# Design review: a minibinder against a prophage protein

The target was a prophage protein, possibly a single domain of it, and the binder was a 63-residue minibinder with three helices.

Target sequence: MNKKQLAILEKAWDAQISCALKEQALPIIQTKSKIARQLCDDGFLNEVEITHQMVTFKGYEINHHGIAAYCSHLPDDVDIDEMEREMKQ

Starting binder: NPLSAEEEPEFRPTGRQLIEFLASKGMSDKEILKLLTVYAIRRYGVDPDEVIEVFKEYLRERQ

In silico complex, binder last:
């Protein structure tokens, strides 16, 4: 998975999180990107239509496959072992 | 039997313990949820949708 694909997955996940935290109205990204279309075809994004305040929005929502793929391809800047050591103290 | 005879005691924090630890480090709610999700997937293979529900429950209790 390349940097452009990961960036789109990150933006979609950020949108979903922001919506879940009530910081954003919709859990989607709205884009014409061919990369987003390809990620959707590959099963990492869902194409959705959401009606909000009587306006219909089309976009992509990240699914659990997309989140798992993103987390699997992250650089090793997250030190889970160090976090666990700190929690044990 | 999830606790087979070969299983050793391991560090298995609850979702609440993880969230509280990360909050103590000054992380934002968004940062906490992302890291909690990475942790859960890498350590347990847990569905990300379950992680979000655990975090929402924490937020409700914080109110």

The site was mostly helical. It comprised a stretch of the target from E10 to E23, a largely nonpolar patch around I67 and C71, and a segment from V78 to M87 that mixed hydrophobic and acidic side chains. All structures and outcomes here were computed, and none was measured by experiment.

## 1. R42E

The R42E variant was compared with the starting binder, and its predicted binding was equivalent. Arginine had hydrogen-bonded to the backbone of target C71 and rested against I80, whereas glutamate only grazed I80. The tolerated charge reversal suggested that these contacts contributed little.

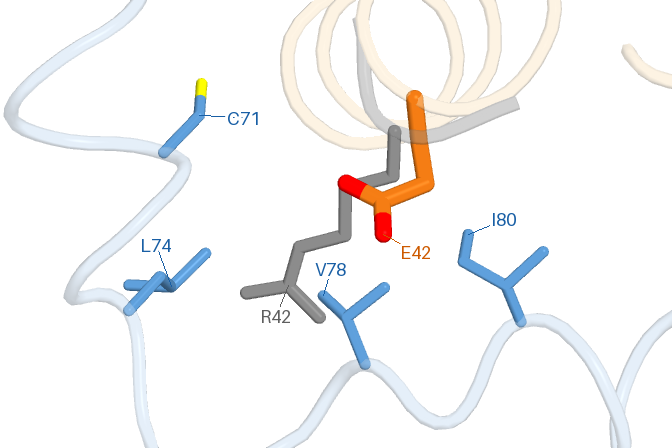
R42E beside target C71, L74, V78 and I80, with the old side chain gray, the new one orange and target residues blue. Dashes in these pictures mark polar contacts in a single prediction; the text counts only contacts that most of the models share.

## 2. L35I

For this binder, L35I was predicted to be binding-neutral. Leucine had touched target V78 and M83, while isoleucine kept only V78. Either aliphatic shape apparently suited this nonpolar surface.

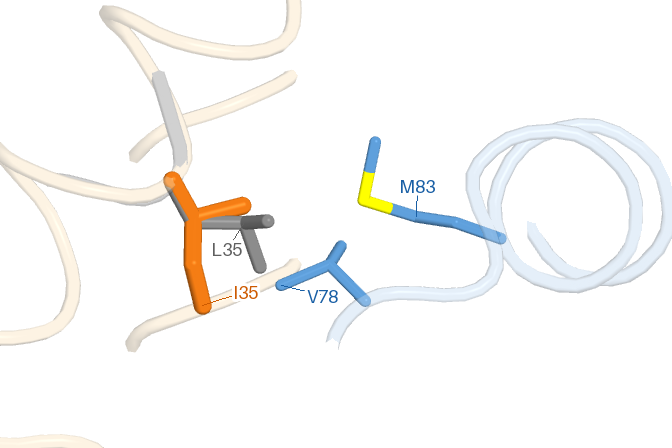
L35I with target V78 and M83.

## 3. I52Y

The I52Y variant was assessed next, and its modelled binding was on par with the running best. Isoleucine had skimmed target Q16. Tyrosine settled against A20, but binder F55 lost target L21, possibly offsetting the gain.

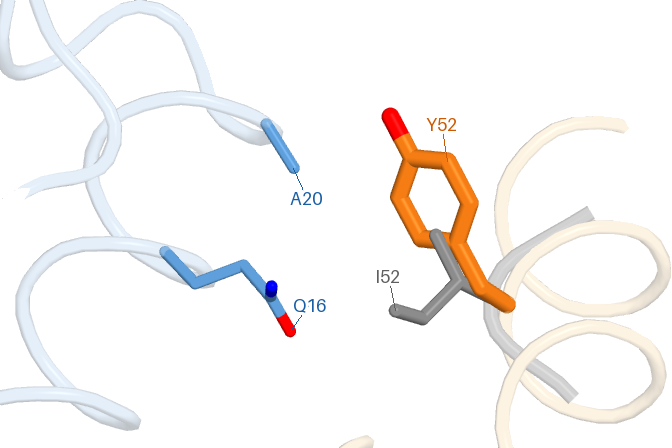
I52Y near target Q16 and A20.

## 4. K56I

With K56I, the binder was expected to bind as strongly as the running best. Both side chains lay against target A20, a contact that probably needed only hydrocarbon and no charge.

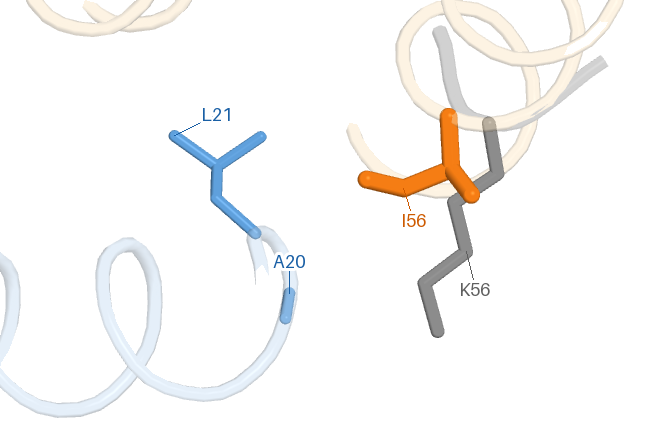
K56I beside target A20 and L21.

## 5. L59W

The L59W variant was judged equivalent in predicted binding. Leucine had scarcely reached target L21, whereas tryptophan covered L21 and K22, and binder R42 gained a salt bridge to target D76. The contacts did not explain the lack of benefit.

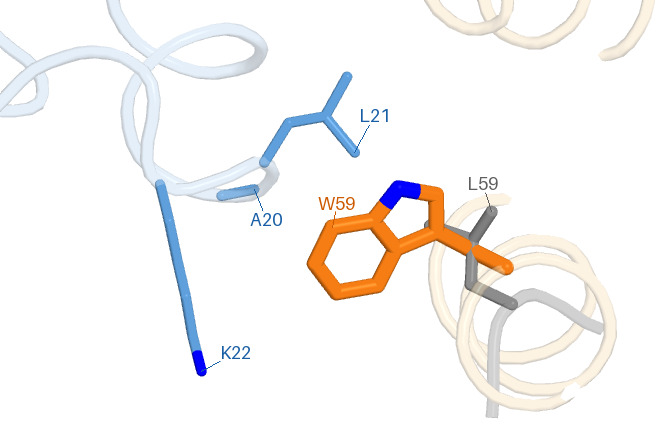
L59W with target A20, L21 and K22.

## 6. K30S/V38A

Together, K30S/V38A hindered predicted binding. Binder K30 had leaned on target I17 and hydrogen-bonded to S18, while binder V38 had met target C71. The variant could not be placed reliably, so loss of these contacts was only a plausible cause, and neither substitution could be singled out. The starting binder remained the running best.

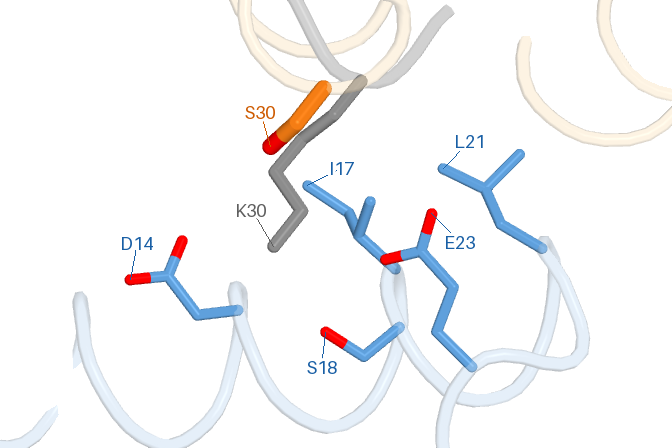
K30S near target D14, I17, S18, L21 and E23.

## 7. F21M

For F21M, computed binding was stronger than that of the running best, and the substitution was carried forward. In helix 1, methionine kept phenylalanine's contacts with target E86 and M87 but not M83. Binder D47 and D49 gained hydrogen bonds to target H64, while binder F11 left target E84, M87 and K88. The flexible side chain may have let the binder settle differently.

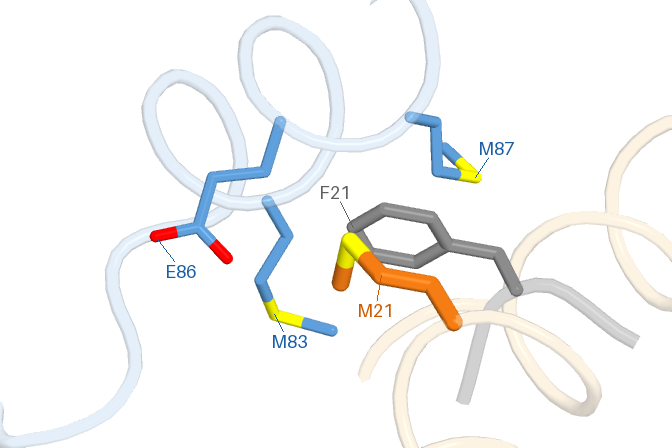
F21M beside target M83, E86 and M87.

## 8. V38A

With V38A alone, the binder was predicted to bind more weakly than the running best. Valine had sat against target C71 and V78, but alanine only brushed C71 and L74. Among other shifts, binder K34 lost target W13 and binder Y39 lost target M83. A methyl group was probably too small for this hydrophobic patch.

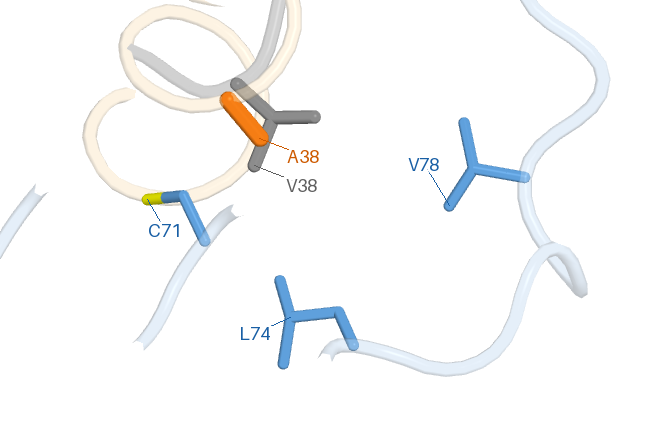
V38A with target C71, L74 and V78.

## 9. K34R/Y39V

Against the running best, the predicted binding of K34R/Y39V was judged worse. Arginine preserved lysine's contacts with target W13, D14 and I17, adding a salt bridge to E10 and a hydrogen bond to Y70. Tyrosine had spanned target I80, M83, E84 and M87 and hydrogen-bonded to E84, whereas valine reached only I80. That loss seemed the likelier cause, although neither substitution was isolated.

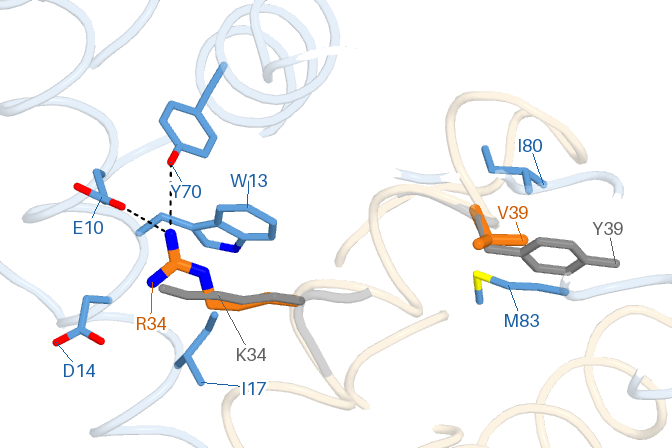
K34R/Y39V among target E10, W13, D14, I17, Y70, I80 and M83.

## 10. I41M

I41M was binding-neutral in the predictions and was not retained. Methionine exchanged isoleucine's contact with target C71 for I67 and A68, apparently an even trade of nonpolar surface.

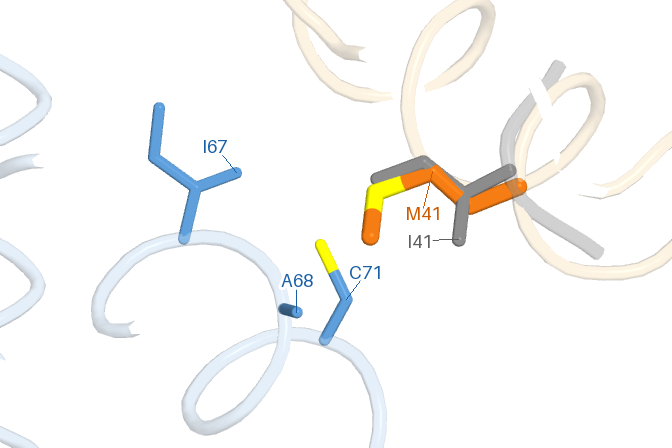
I41M near target I67, A68 and C71.

## 11. R43Y

The R43Y variant's modelled binding was weaker than that of the running best. Arginine had formed salt bridges with target D81 and E84, and no dependable arrangement emerged for the variant. Uncharged tyrosine presumably could not replace that attraction.

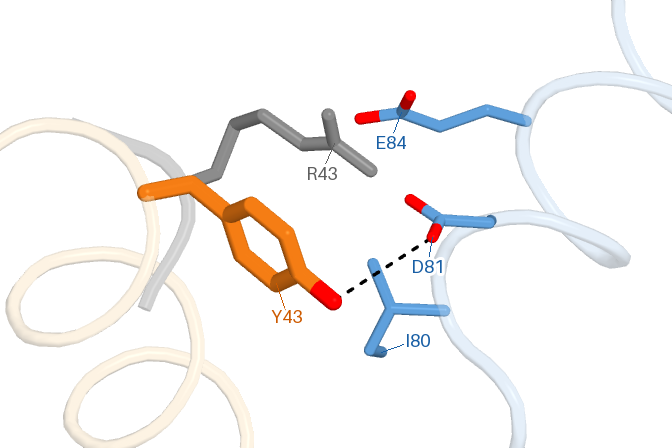
R43Y beside target I80, D81 and E84.

## 12. D47A

The D47A design was expected to bind as strongly as the running best and was set aside. This binder loop position lost its hydrogen bond to target H64, while binder R42 gained a salt bridge to target D76. The hydrogen bond seemed either dispensable or compensated.

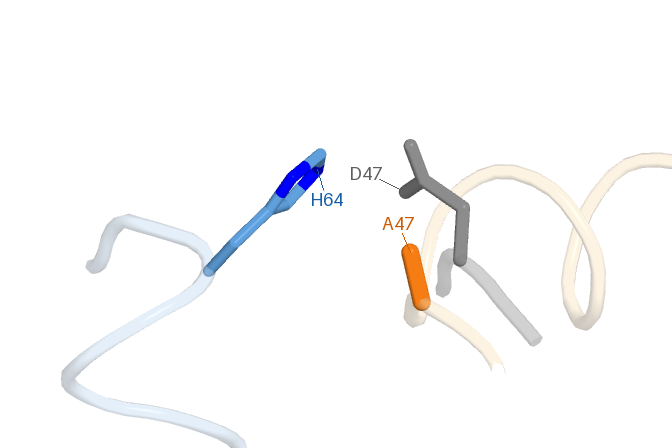
D47A with target H64.

## 13. I41M/P48F

The I41M/P48F variant was judged better in predicted binding, and both substitutions joined F21M. Methionine kept target C71 and added I67 and A68. In helix 3, proline had touched target H64 and I67, whereas phenylalanine met W13 and I67. Binder K34 gained a salt bridge to target E10, and the hydrogen bonds to H64 disappeared. Since I41M alone had been neutral, the gain probably came from aromatic packing by F48, perhaps in cooperation with M41.

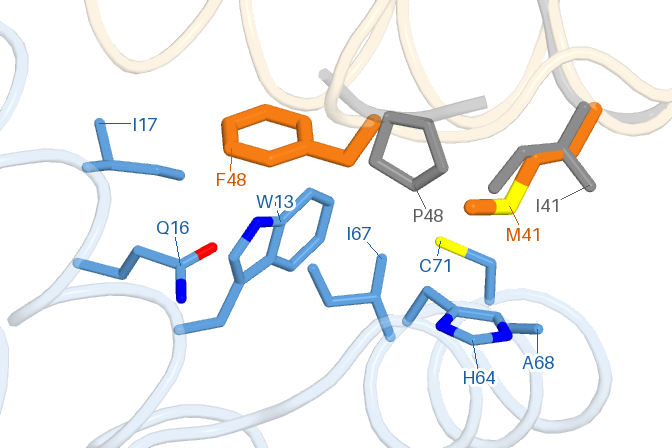
I41M/P48F among target W13, Q16, I17, H64, I67, A68 and C71.

## 14. L18R

For this binder, L18R was predicted to hinder binding. Leucine had nestled against target M83 and M87. Arginine instead formed a salt bridge with target E84, to which binder Y39 lost its hydrogen bond. The new charge pair apparently did not repay these losses.

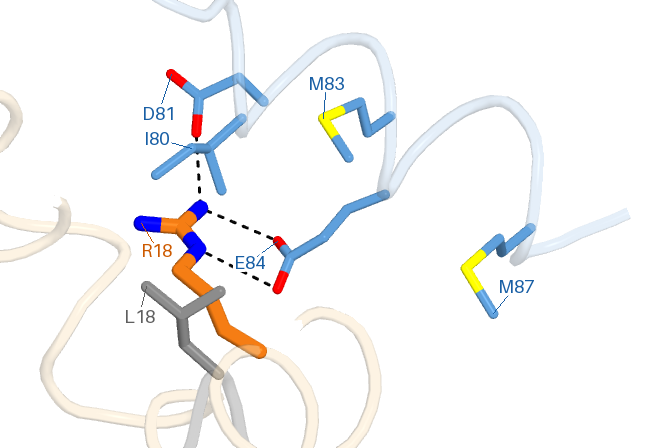
L18R near target I80, D81, M83, E84 and M87.

## 15. K34P

For K34P, computed binding was far weaker than that of the running best. Lysine had lain across target W13 and I17 and paired with E10 and D14. The variant had no trustworthy placement. Proline lacks both the charge and a backbone amide hydrogen, so it may also have distorted helix 2.

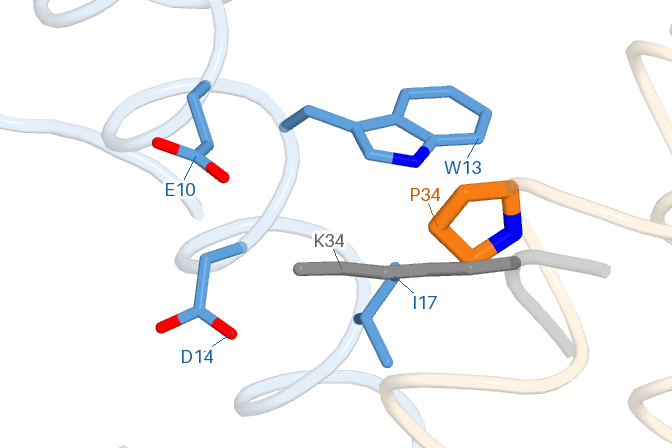
K34P with target E10, W13, D14 and I17.

## 16. I52L

With I52L, the binder was predicted to bind more strongly than the running best, and the substitution was kept. Both isomers contacted target A20, but binder F48 now also reached target I17. Leucine's different branching and greater helix preference may have seated helix 3 better.

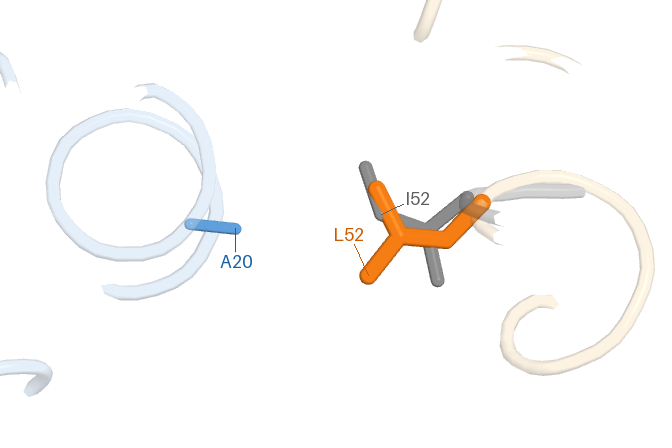
I52L beside target A20.

## 17. K34P/R43K

The modelled binding of K34P/R43K was judged far worse than that of the running best. Proline kept target I17 but lost W13 and the D14 salt bridge. Binder K43 paired with target E84 but, unlike arginine, not D81. K34P's earlier result suggested that it could explain the drop, leaving the effect of R43K unresolved.

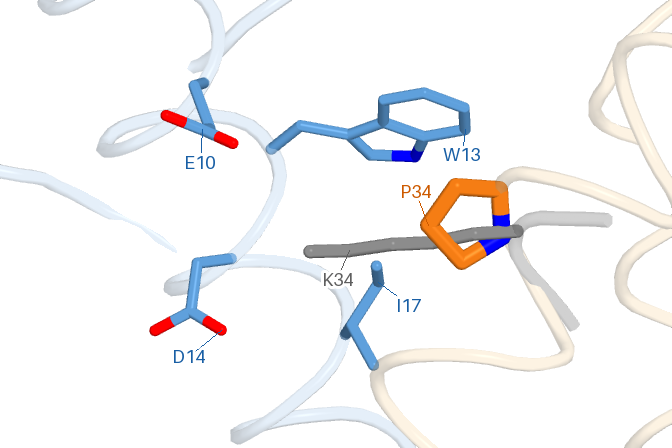
K34P from K34P/R43K, near target E10, W13, D14 and I17.

## 18. K34P/V46A

K34P/V46A greatly hindered predicted binding. Proline retained target W13 but lost I17 and D14. In the binder loop, V46 had made no consistent contact, and alanine only grazed target H64. Proline was again the probable cause, although V46A was never tried alone.

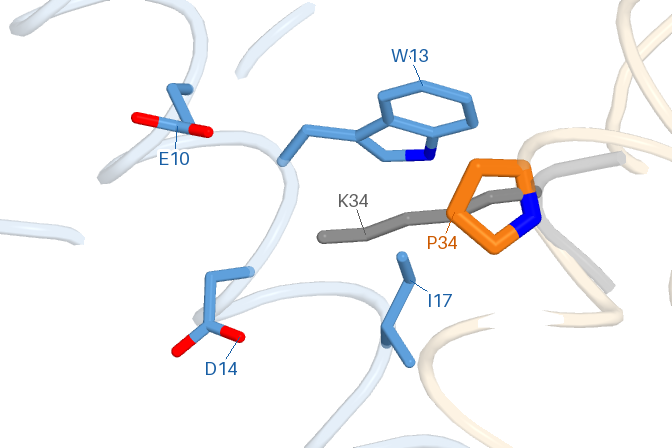
K34P from K34P/V46A, beside target E10, W13, D14 and I17.

## 19. Y39M/F48Y

For Y39M/F48Y, expected binding was far weaker than that of the running best. Methionine kept target I80 and E84 but lost M83 and the hydrogen bond to E84. Binder Y48 retained target W13 and I67, added a hydrogen bond to W13 and traded I17 for H64. Binder T14, L18 and L52 also lost packing contacts. The interface seemed to loosen broadly, and either substitution could have been responsible.

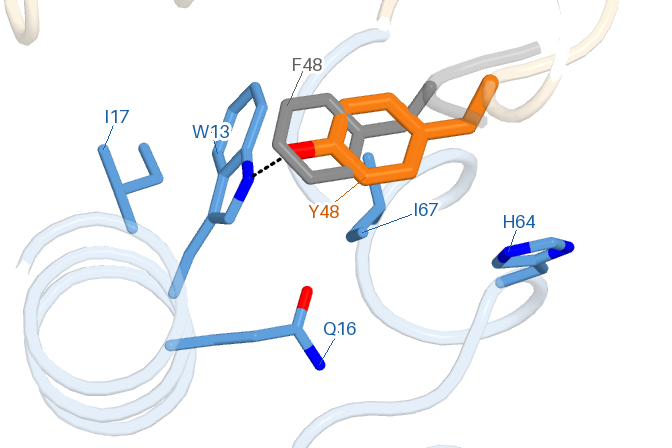
F48Y with target W13, Q16, I17, H64 and I67.

## The best design and what the target favored

The best design carried F21M/I41M/P48F/I52L. It was predicted to bind far better than the starting binder, with a confidently modelled interface.

Final binder: NPLSAEEEPEFRPTGRQLIEMLASKGMSDKEILKLLTVYAMRRYGVDFDEVLEVFKEYLRERQ

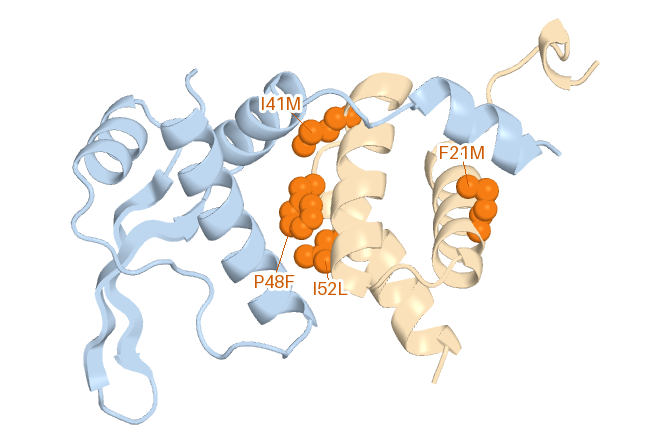
The final complex, with the target pale blue, the binder pale orange and the side chains changed from the start as orange spheres.

The predictions favored an interface built on binder helix 2. Lysine at 34 covered target W13 and I17 while pairing with D14, valine at 38 met target C71, and arginine at 43 engaged target D81 and E84. Tyrosine at 39 appeared to suit target I80, M83 and E84, though it was only replaced in double substitutions.

Around that core, the predictions favored hydrophobic side chains: binder L18 and M21 against target M87, binder M41 and F48 together over target W13, I17, I67, A68 and C71, and binder L52 on target A20. The substitutions tried at binder positions 35, 42, 47, 56 and 59 made little difference. The predictions argued against proline at 34 above all, and also against alanine at 38, arginine at 18, tyrosine at 43 and the Y39M/F48Y pair.